# Substitutions in a nanobody against the putative mRNA interferase YoeB

The surface that this nanobody covered on its target, the putative mRNA interferase YoeB from Bacteroidota, consisted mostly of helices with a stretch of strand beside them. Isoleucine and leucine side chains made parts of it hydrophobic, while lysines and glutamines offered positive charge and hydrogen bonds.

Target sequence: MDIIYYDEALADIEFWKKSGNKTIQKKIQQLIIAILKDPYEGIGKPEPLKHDLSSLWSRRINREHRIIYQILNDALHIHSLRGHYK

Starting nanobody: QVQLVESGGGLVQAGGSLRLSCAASGRTFSLYAMAWFRQAPGKEREFVAAVLDPGYTYYADSVKGRFTISRDNAKNTVFLQMNSLKPEDTAVYYCAAQYLFTGLSNRSKYDYWGQGTQVTVSS

In silico complex, binder last:
Amino acid sequence: MDIIYYDEALADIEFWKKSGNKTIQKKIQQLIIAILKDPYEGIGKPEPLKHDLSSLWSRRINREHRIIYQILNDALHIHSLRGHYK
Amino acid sequence: QVQLVESGGGLVQAGGSLRLSCAASGRTFSLYAMAWFRQAPGKEREFVAAVLDPGYTYYADSVKGRFTISRDNAKNTVFLQMNSLKPEDTAVYYCAAQYLFTGLSNRSKYDYWGQGTQVTVSS
Repeated sequence: MDIIYYDEALADIEFWKKSGNKTIQKKIQQLIIAILKDPYEGIGKPEPLKHDLSSLWSRRINREHRIIYQILNDALHIHSLRGHYK
Repeated sequence: QVQLVESGGGLVQAGGSLRLSCAASGRTFSLYAMAWFRQAPGKEREFVAAVLDPGYTYYADSVKGRFTISRDNAKNTVFLQMNSLKPEDTAVYYCAAQYLFTGLSNRSKYDYWGQGTQVTVSS
């Protein structure tokens, strides 16, 4: 399965790299691997976004931050890696 | 910031086995996707296998069932166990690393590369 990072997600990755927060960087990568194994069950309390017909999902990075993603055309689309769904 | 050095290449008869090693430098090795690519004379560099921590693997169809990629994060090392080798496996094998887990088979997505190790499979 291919992984596609949207522009917001790429900016979030650069933010986390510059932050030097290795705990968050490692958690994000663990979540991505968990999504690749099973998009809808596993770590980070996966849940579909409420009132969203685009099939977006959320998993928790920590209390402040979430990964927003979807499976589309047999690829993992990552929308954002920082903050809450907007 | 990541340096990669391959070893373990050599000459082997068809049907034989080799184990390649890639030593990585850098304290953030576990944050990278690691891969092997290979390049035969006159051909483009092609994807062989990739491994993500903690052990998600992906293989080119041409090597599935014969090659096994693995990593040891404590030793900052990636391995490629190559079994049932064929003459068409003859190539220079390169270790590569990327921070993003995108386009695992796409060589343009890898930021760091080793110098390569030669594998020659004789008939």

All structures and binding outcomes here came from evaluating computer-built complexes, and none was measured. Residues are numbered sequentially along each chain, without an antibody numbering scheme.

In the starting model, the nanobody's CDR1 loop lay against target Lys22, Gln25, Lys26 and Gln29. CDR2 reached target Lys26, Ile33 and Leu36, and CDR3 stretched from the helices to target Ile3 and Tyr5 on the strand. Each candidate was made from the best design up to that point, called the working design, and compared with it.

## Candidate 1: Y99A and F101M

With Y99A and F101M, both in CDR3, predicted binding was reduced. Binder Tyr99 had rested against target Ile13 and Lys17 and hydrogen-bonded to Gln25, whereas alanine only grazed Lys17. Binder Met101 kept the phenylalanine's contacts with target Gln29 and Ile33 and added Ile32. Losing the tyrosine was the likelier cost, although the pair did not separate the effects. The starting nanobody remained the working design.

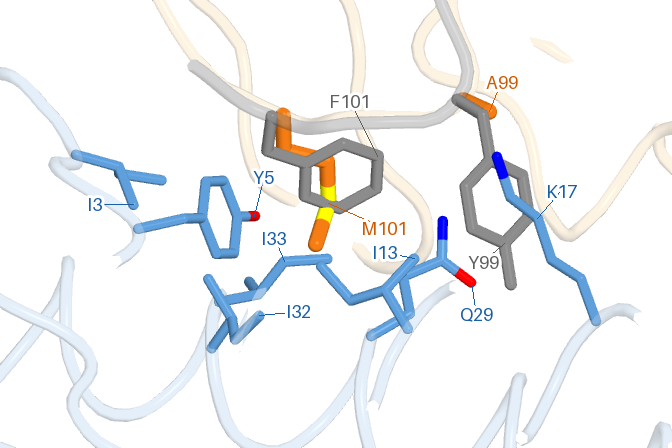
Y99A and F101M near target Ile13, Lys17, Gln29 and Ile33, with old side chains in gray, new ones in orange and target residues in blue. Each close-up shows one of several predicted models, with close polar atoms joined by dashes; a bond that most other predictions lack is treated as absent in the text.

## Candidate 2: R27K and L31Y

The CDR1 pair R27K and L31Y was strongly disfavored by the calculation and was dropped. Binder Arg27 had sat close to target Lys22, and lysine kept a like charge at that position. Binder Leu31 had nestled against target Gln25, Lys26 and Gln29, with a backbone hydrogen bond to Gln29. Tyrosine may have fitted that site poorly, but the candidate could not be placed reliably, so its contacts were unknown.

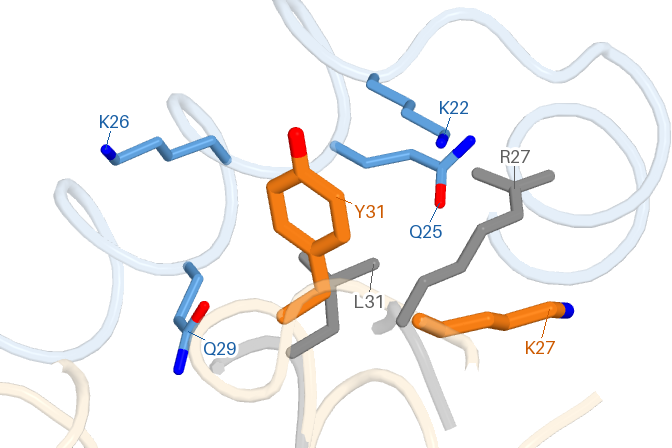
R27K and L31Y with target Lys22, Gln25, Lys26 and Gln29.

## Candidate 3: P54D and T102V

Combining P54D in CDR2 with T102V in CDR3 made the modelled interaction much weaker. Binder Pro54 had touched target Ile33, while binder Thr102 had lain against target Ile3 and hydrogen-bonded to its backbone. No dependable arrangement emerged for the candidate. A charge beside an isoleucine and the loss of the threonine hydroxyl were both plausible costs, and neither substitution was kept.

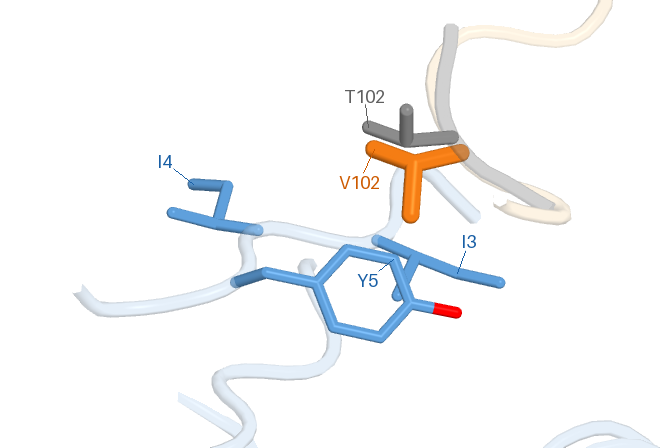
T102V, laid onto the earlier design's pose, with target Ile3, Ile4 and Tyr5.

## Candidate 4: L31Y and Y99M

A candidate carrying L31Y in CDR1 and Y99M in CDR3 underperformed by a wide margin in silico and was discarded. Both original residues had met target Gln25, the leucine through close contact and the tyrosine through a hydrogen bond. Methionine lacks the tyrosine's ring and hydroxyl, and position 31 gained bulk, so either could have disturbed the fit. The modelled complex was too uncertain to tell.

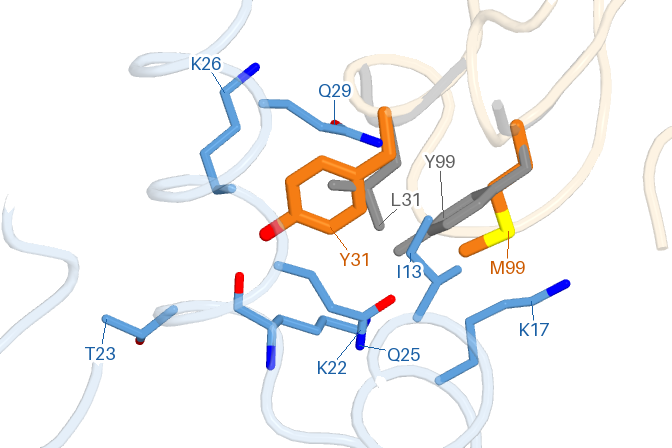
L31Y and Y99M with target Ile13, Lys17, Gln25, Lys26 and Gln29.

## Candidate 5: P54M and Y56I

Predicted binding fell sharply with P54M and Y56I in CDR2, leaving the working design as it was. Binder Pro54 and Tyr56 had covered target Ile33 and Leu36, respectively, and their replacements could not be located with confidence. Both new side chains were hydrophobic, which suggested that the proline's rigidity or the tyrosine's flat ring offered something that hydrophobicity alone did not.

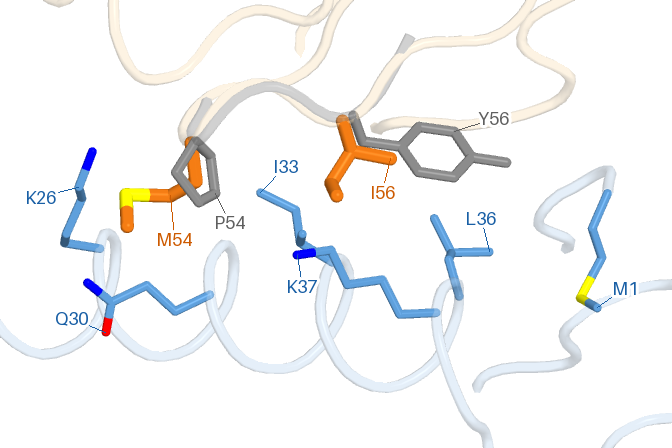
P54M and Y56I with target Gln30, Ile33, Leu36 and Lys37.

## Candidate 6: T102F

The single CDR3 substitution T102F gave a nanobody that was predicted to bind worse. Phenylalanine traded the threonine's contact with target Ile3, including the hydrogen bond to its backbone, for contacts with target Tyr5 and Leu10. Binder Phe101 also picked up target Ile32. In this version of the loop, the added hydrophobic contact apparently did not repay the lost bond, so Thr102 stayed.

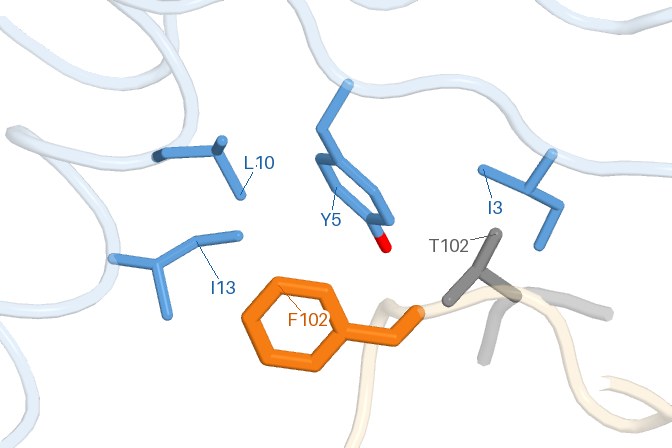
T102F with target Ile3, Tyr5, Leu10 and Ile13.

## Candidate 7: L31N and L52F

The calculation heavily disfavored L31N in CDR1 together with L52F in CDR2, and the pair was set aside. Asparagine put a shorter, polar group where leucine had lain along target Gln25, Lys26 and Gln29. Phenylalanine enlarged the side chain facing target Ile33. Lost nonpolar contact or crowding could have been responsible, but there was no trustworthy structure in which to check.

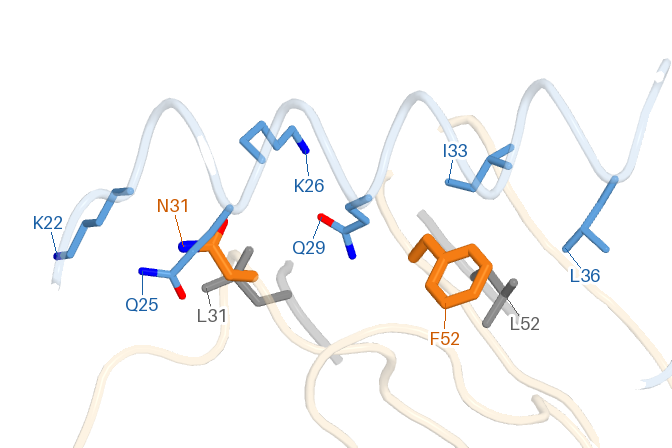
L31N and L52F with target Gln25, Lys26, Gln29 and Ile33.

## Candidate 8: L52V and F101V

With L52V in CDR2 and F101V in CDR3, predicted binding was improved. Binder Val52 retained the leucine's contact with target Ile33 and added Gln29. Binder Phe101 had leaned on target Gln29 and Ile33, but Val101 met Ile32 and made a backbone hydrogen bond to Tyr5.

The neighbors changed too: binder Leu100 left target Tyr5 and Ile13, and binder Thr102 lost its hydrogen bond to target Ile3. The smaller side chains may have let CDR3 settle differently, though neither could be credited alone. This candidate became the working design.

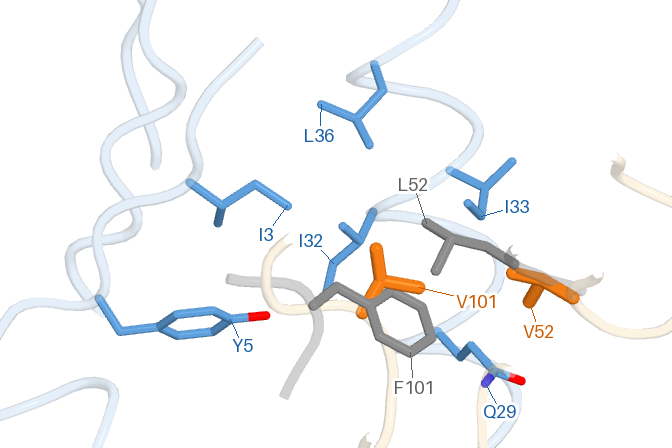
L52V and F101V with target Tyr5, Gln29, Ile32 and Ile33.

## Candidate 9: Y99A and L100F

Adding Y99A and L100F in CDR3 left the modelled interaction far weaker, and neither was retained. Alanine removed the ring that had spanned target Ile13 and Lys17, along with the hydroxyl suited to bonding with Gln25. Phenylalanine replaced a leucine that by then rested on target Gln29. The candidate's placement was unresolved, but a ring at binder position 100 did not appear to compensate for one removed at 99.

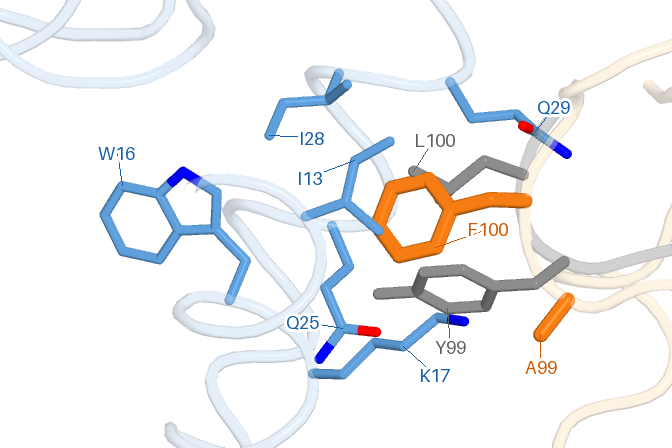
Y99A and L100F with target Ile13, Lys17, Gln25 and Gln29.

## Candidate 10: Y99F and G103D

The nanobody with Y99F and G103D in CDR3 was predicted to bind much worse and was dropped. Binder Phe99 touched target Lys17 and Gln25 but lost the Gln25 hydrogen bond and the Ile13 contact. Binder Gly103 had brushed target Ile3, and aspartate found no lasting partner.

Elsewhere, binder Ser30 lost its backbone hydrogen bond to target Lys26, although binder Leu100 reached target Ile28 and binder Asp111 formed a salt bridge with target Lys17. The missing hydroxyl or the loss of glycine's flexibility may have outweighed those gains.

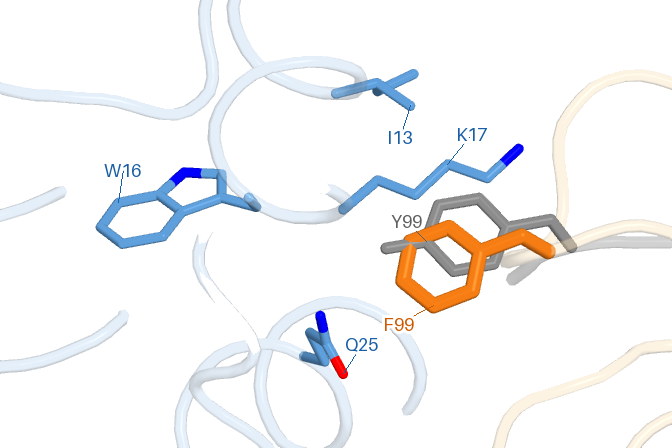
Y99F with target Ile13, Trp16, Lys17 and Gln25.

## Candidate 11: T102F

Made this time alongside Val52 and Val101, T102F outperformed the working design in silico. Binder Thr102 had been resting on target Tyr5, and phenylalanine kept that contact while extending to Ile13.

The contrast with candidate 6 showed how a substitution can depend on its background. There, the threonine had a hydrogen bond to give up. Here that bond was already gone, so the ring probably added hydrophobic contact at little cost. Phe102 joined the working design.

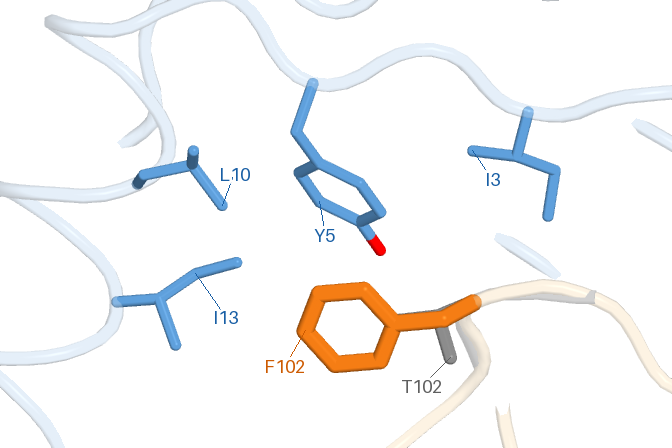
T102F with target Ile3, Tyr5, Leu10 and Ile13.

## Candidate 12: S30D and Y99D

S30D in CDR1 and Y99D in CDR3 greatly reduced predicted binding and were not kept. Binder Asp30 replaced the serine's backbone hydrogen bond to target Lys26 with a salt bridge, but binder Asp53 lost its own bridge to that lysine. Binder Asp99 held none of the tyrosine's contacts.

The nanobody also shifted, gaining contacts with target Lys17, Gln29 and Leu36. Meanwhile binder Leu31 left target Gln25, and binder Leu100 lost a backbone hydrogen bond to target Gln29. Exchanging one salt bridge for another seemed to offer little against these losses.

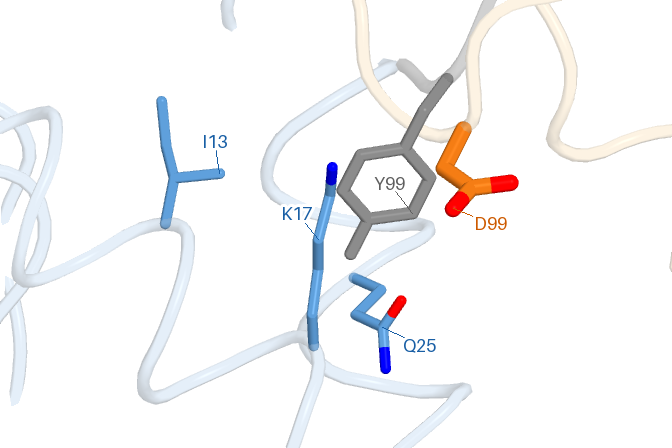
Y99D with target Ile13, Lys17 and Gln25.

## Candidate 13: Y56F and F102G

The modelled interaction became far weaker with Y56F in CDR2 and F102G in CDR3, so the working design stood. Binder Phe56 lay against target Ile33 and Lys37 just as the tyrosine had. Glycine only skimmed target Ile3 and Tyr5, where the ring had covered Tyr5 and Ile13. Binder Val101 gained target Ile3, but binder Leu100 lost its contact with target Gln25 and its backbone bond to Gln29. These changes pointed to F102G as the likelier cause, without isolating it.

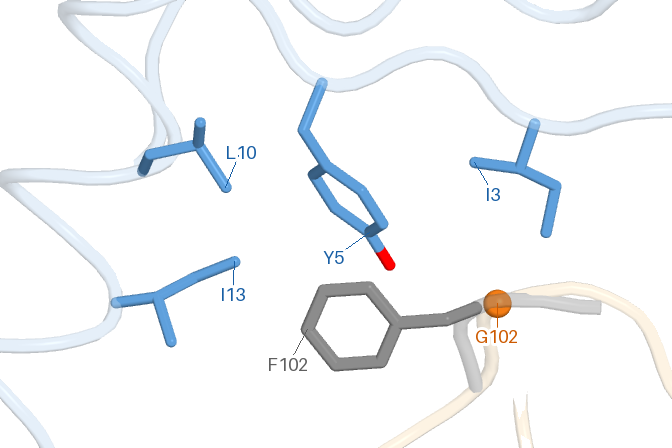
F102G with target Ile3, Tyr5, Leu10 and Ile13.

## Candidate 14: T28D and Y58K

T28D in CDR1 with Y58K in CDR2 was favored by the calculation. Binder Asp28 preserved the threonine's contact with target Lys22 and added a salt bridge to it. Neither tyrosine nor lysine at binder position 58 consistently touched the target. Binder Leu100 and Val101 lost contacts with target Gln25 and Ile33, respectively.

The new charge pair was the most plausible explanation, though a contribution from Y58K could not be excluded. Both substitutions entered the working design.

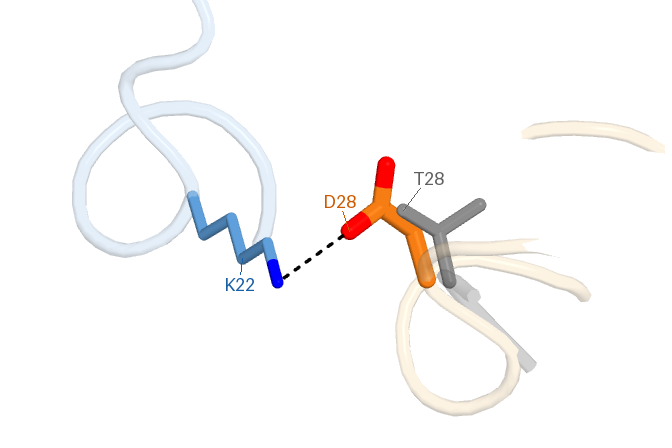
T28D with target Lys22.

## Candidate 15: V52I and Y99D

The combination of V52I in CDR2 and Y99D in CDR3 underperformed severely in silico and was discarded. Binder Ile52 met target Gln29 and Ile33, as valine had. Binder Asp99 formed a salt bridge with target Lys17 but gave up the Ile13 contact and the Gln25 hydrogen bond.

Other CDR3 residues gained contacts with target Ile3, Leu10 and Ile13. However, binder Ser30 and Asp53 lost their bonds to target Lys26, as did binder Leu100 to target Gln29. Matching a nearby charge apparently could not make up for the disrupted polar network.

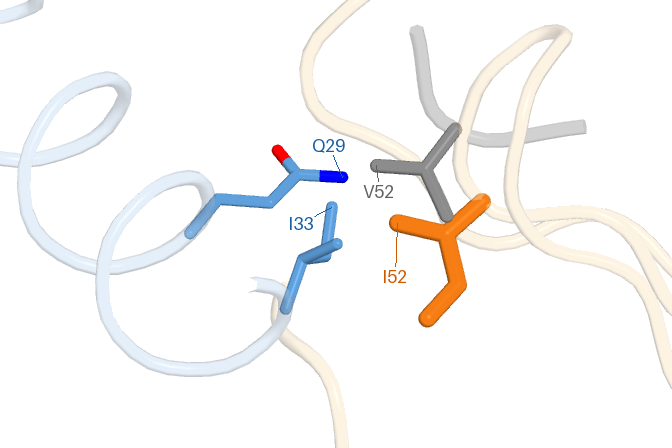
V52I with target Gln29 and Ile33.

## Candidate 16: L31N and A33N

Predicted binding was much reduced by L31N and A33N in CDR1, and neither was adopted. Binder Asn31 hydrogen-bonded to target Gln25, replacing the leucine's fit against Gln25 and Lys26 and its backbone bond to Gln29. Binder Asn33 bonded to target Gln29, which alanine had scarcely reached. Once again, binder Ser30 and Asp53 lost their bonds to target Lys26, and binder Leu100 its bond to target Gln29. The new hydrogen bonds seemed to displace more useful interactions.

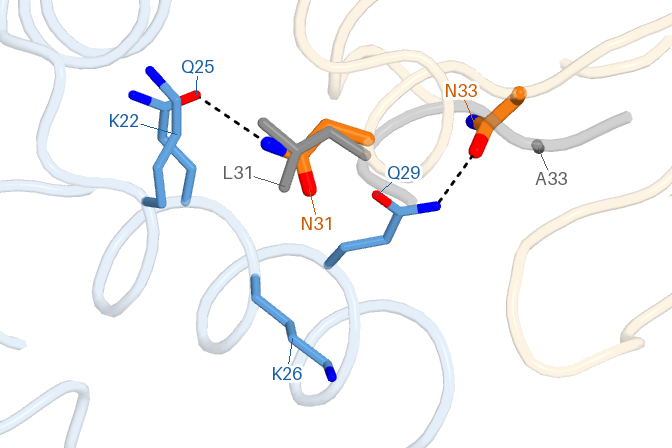
L31N and A33N with target Lys22, Gln25, Lys26 and Gln29.

## The resulting design

Candidate 14 was the best overall, carrying T28D, L52V, Y58K, F101V and T102F. It was predicted to bind far better than the starting nanobody, and its interface was modelled with confidence.

Final sequence: QVQLVESGGGLVQAGGSLRLSCAASGRDFSLYAMAWFRQAPGKEREFVAAVVDPGYTKYADSVKGRFTISRDNAKNTVFLQMNSLKPEDTAVYYCAAQYLVFGLSNRSKYDYWGQGTQVTVSS

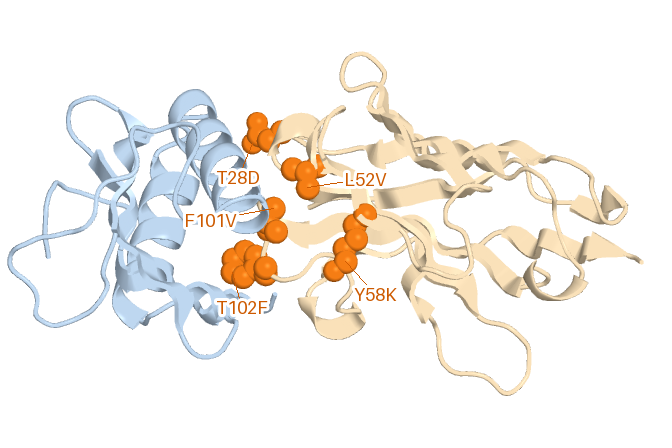
The whole final complex, with the target in pale blue, the binder in pale orange and the side chains that differ from the start as orange spheres.

## What the predictions favored on this target

Near the target's lysines, the predictions favored well-placed acidic side chains: binder Asp28 opposite target Lys22, and binder Asp53 opposite target Lys26. Backbone hydrogen bonds supported these, from binder Ser30 to target Lys26 and from binder Leu31 and Leu100 to target Gln29.

Over the hydrophobic surface, the favored binder had compact valines at 52 and 101, against target Ile33 and Ile32, with Val101 also bonding through its backbone to target Tyr5. Aromatic side chains covered the rest: binder Tyr56 on target Ile33 and Lys37, binder Tyr99 across target Ile13, Lys17 and Gln25, and binder Phe102 on target Tyr5 and Ile13. That phenylalanine was favored only once the valines were present.

Every candidate that replaced binder Leu31, Pro54, Tyr56 or Tyr99 was disfavored, although each also carried a second substitution. The predictions therefore argued for keeping those residues, for not shrinking Phe102 to glycine, and for avoiding new salt bridges or hydrogen bonds that came at the expense of the existing ones to target Lys26 and Gln29.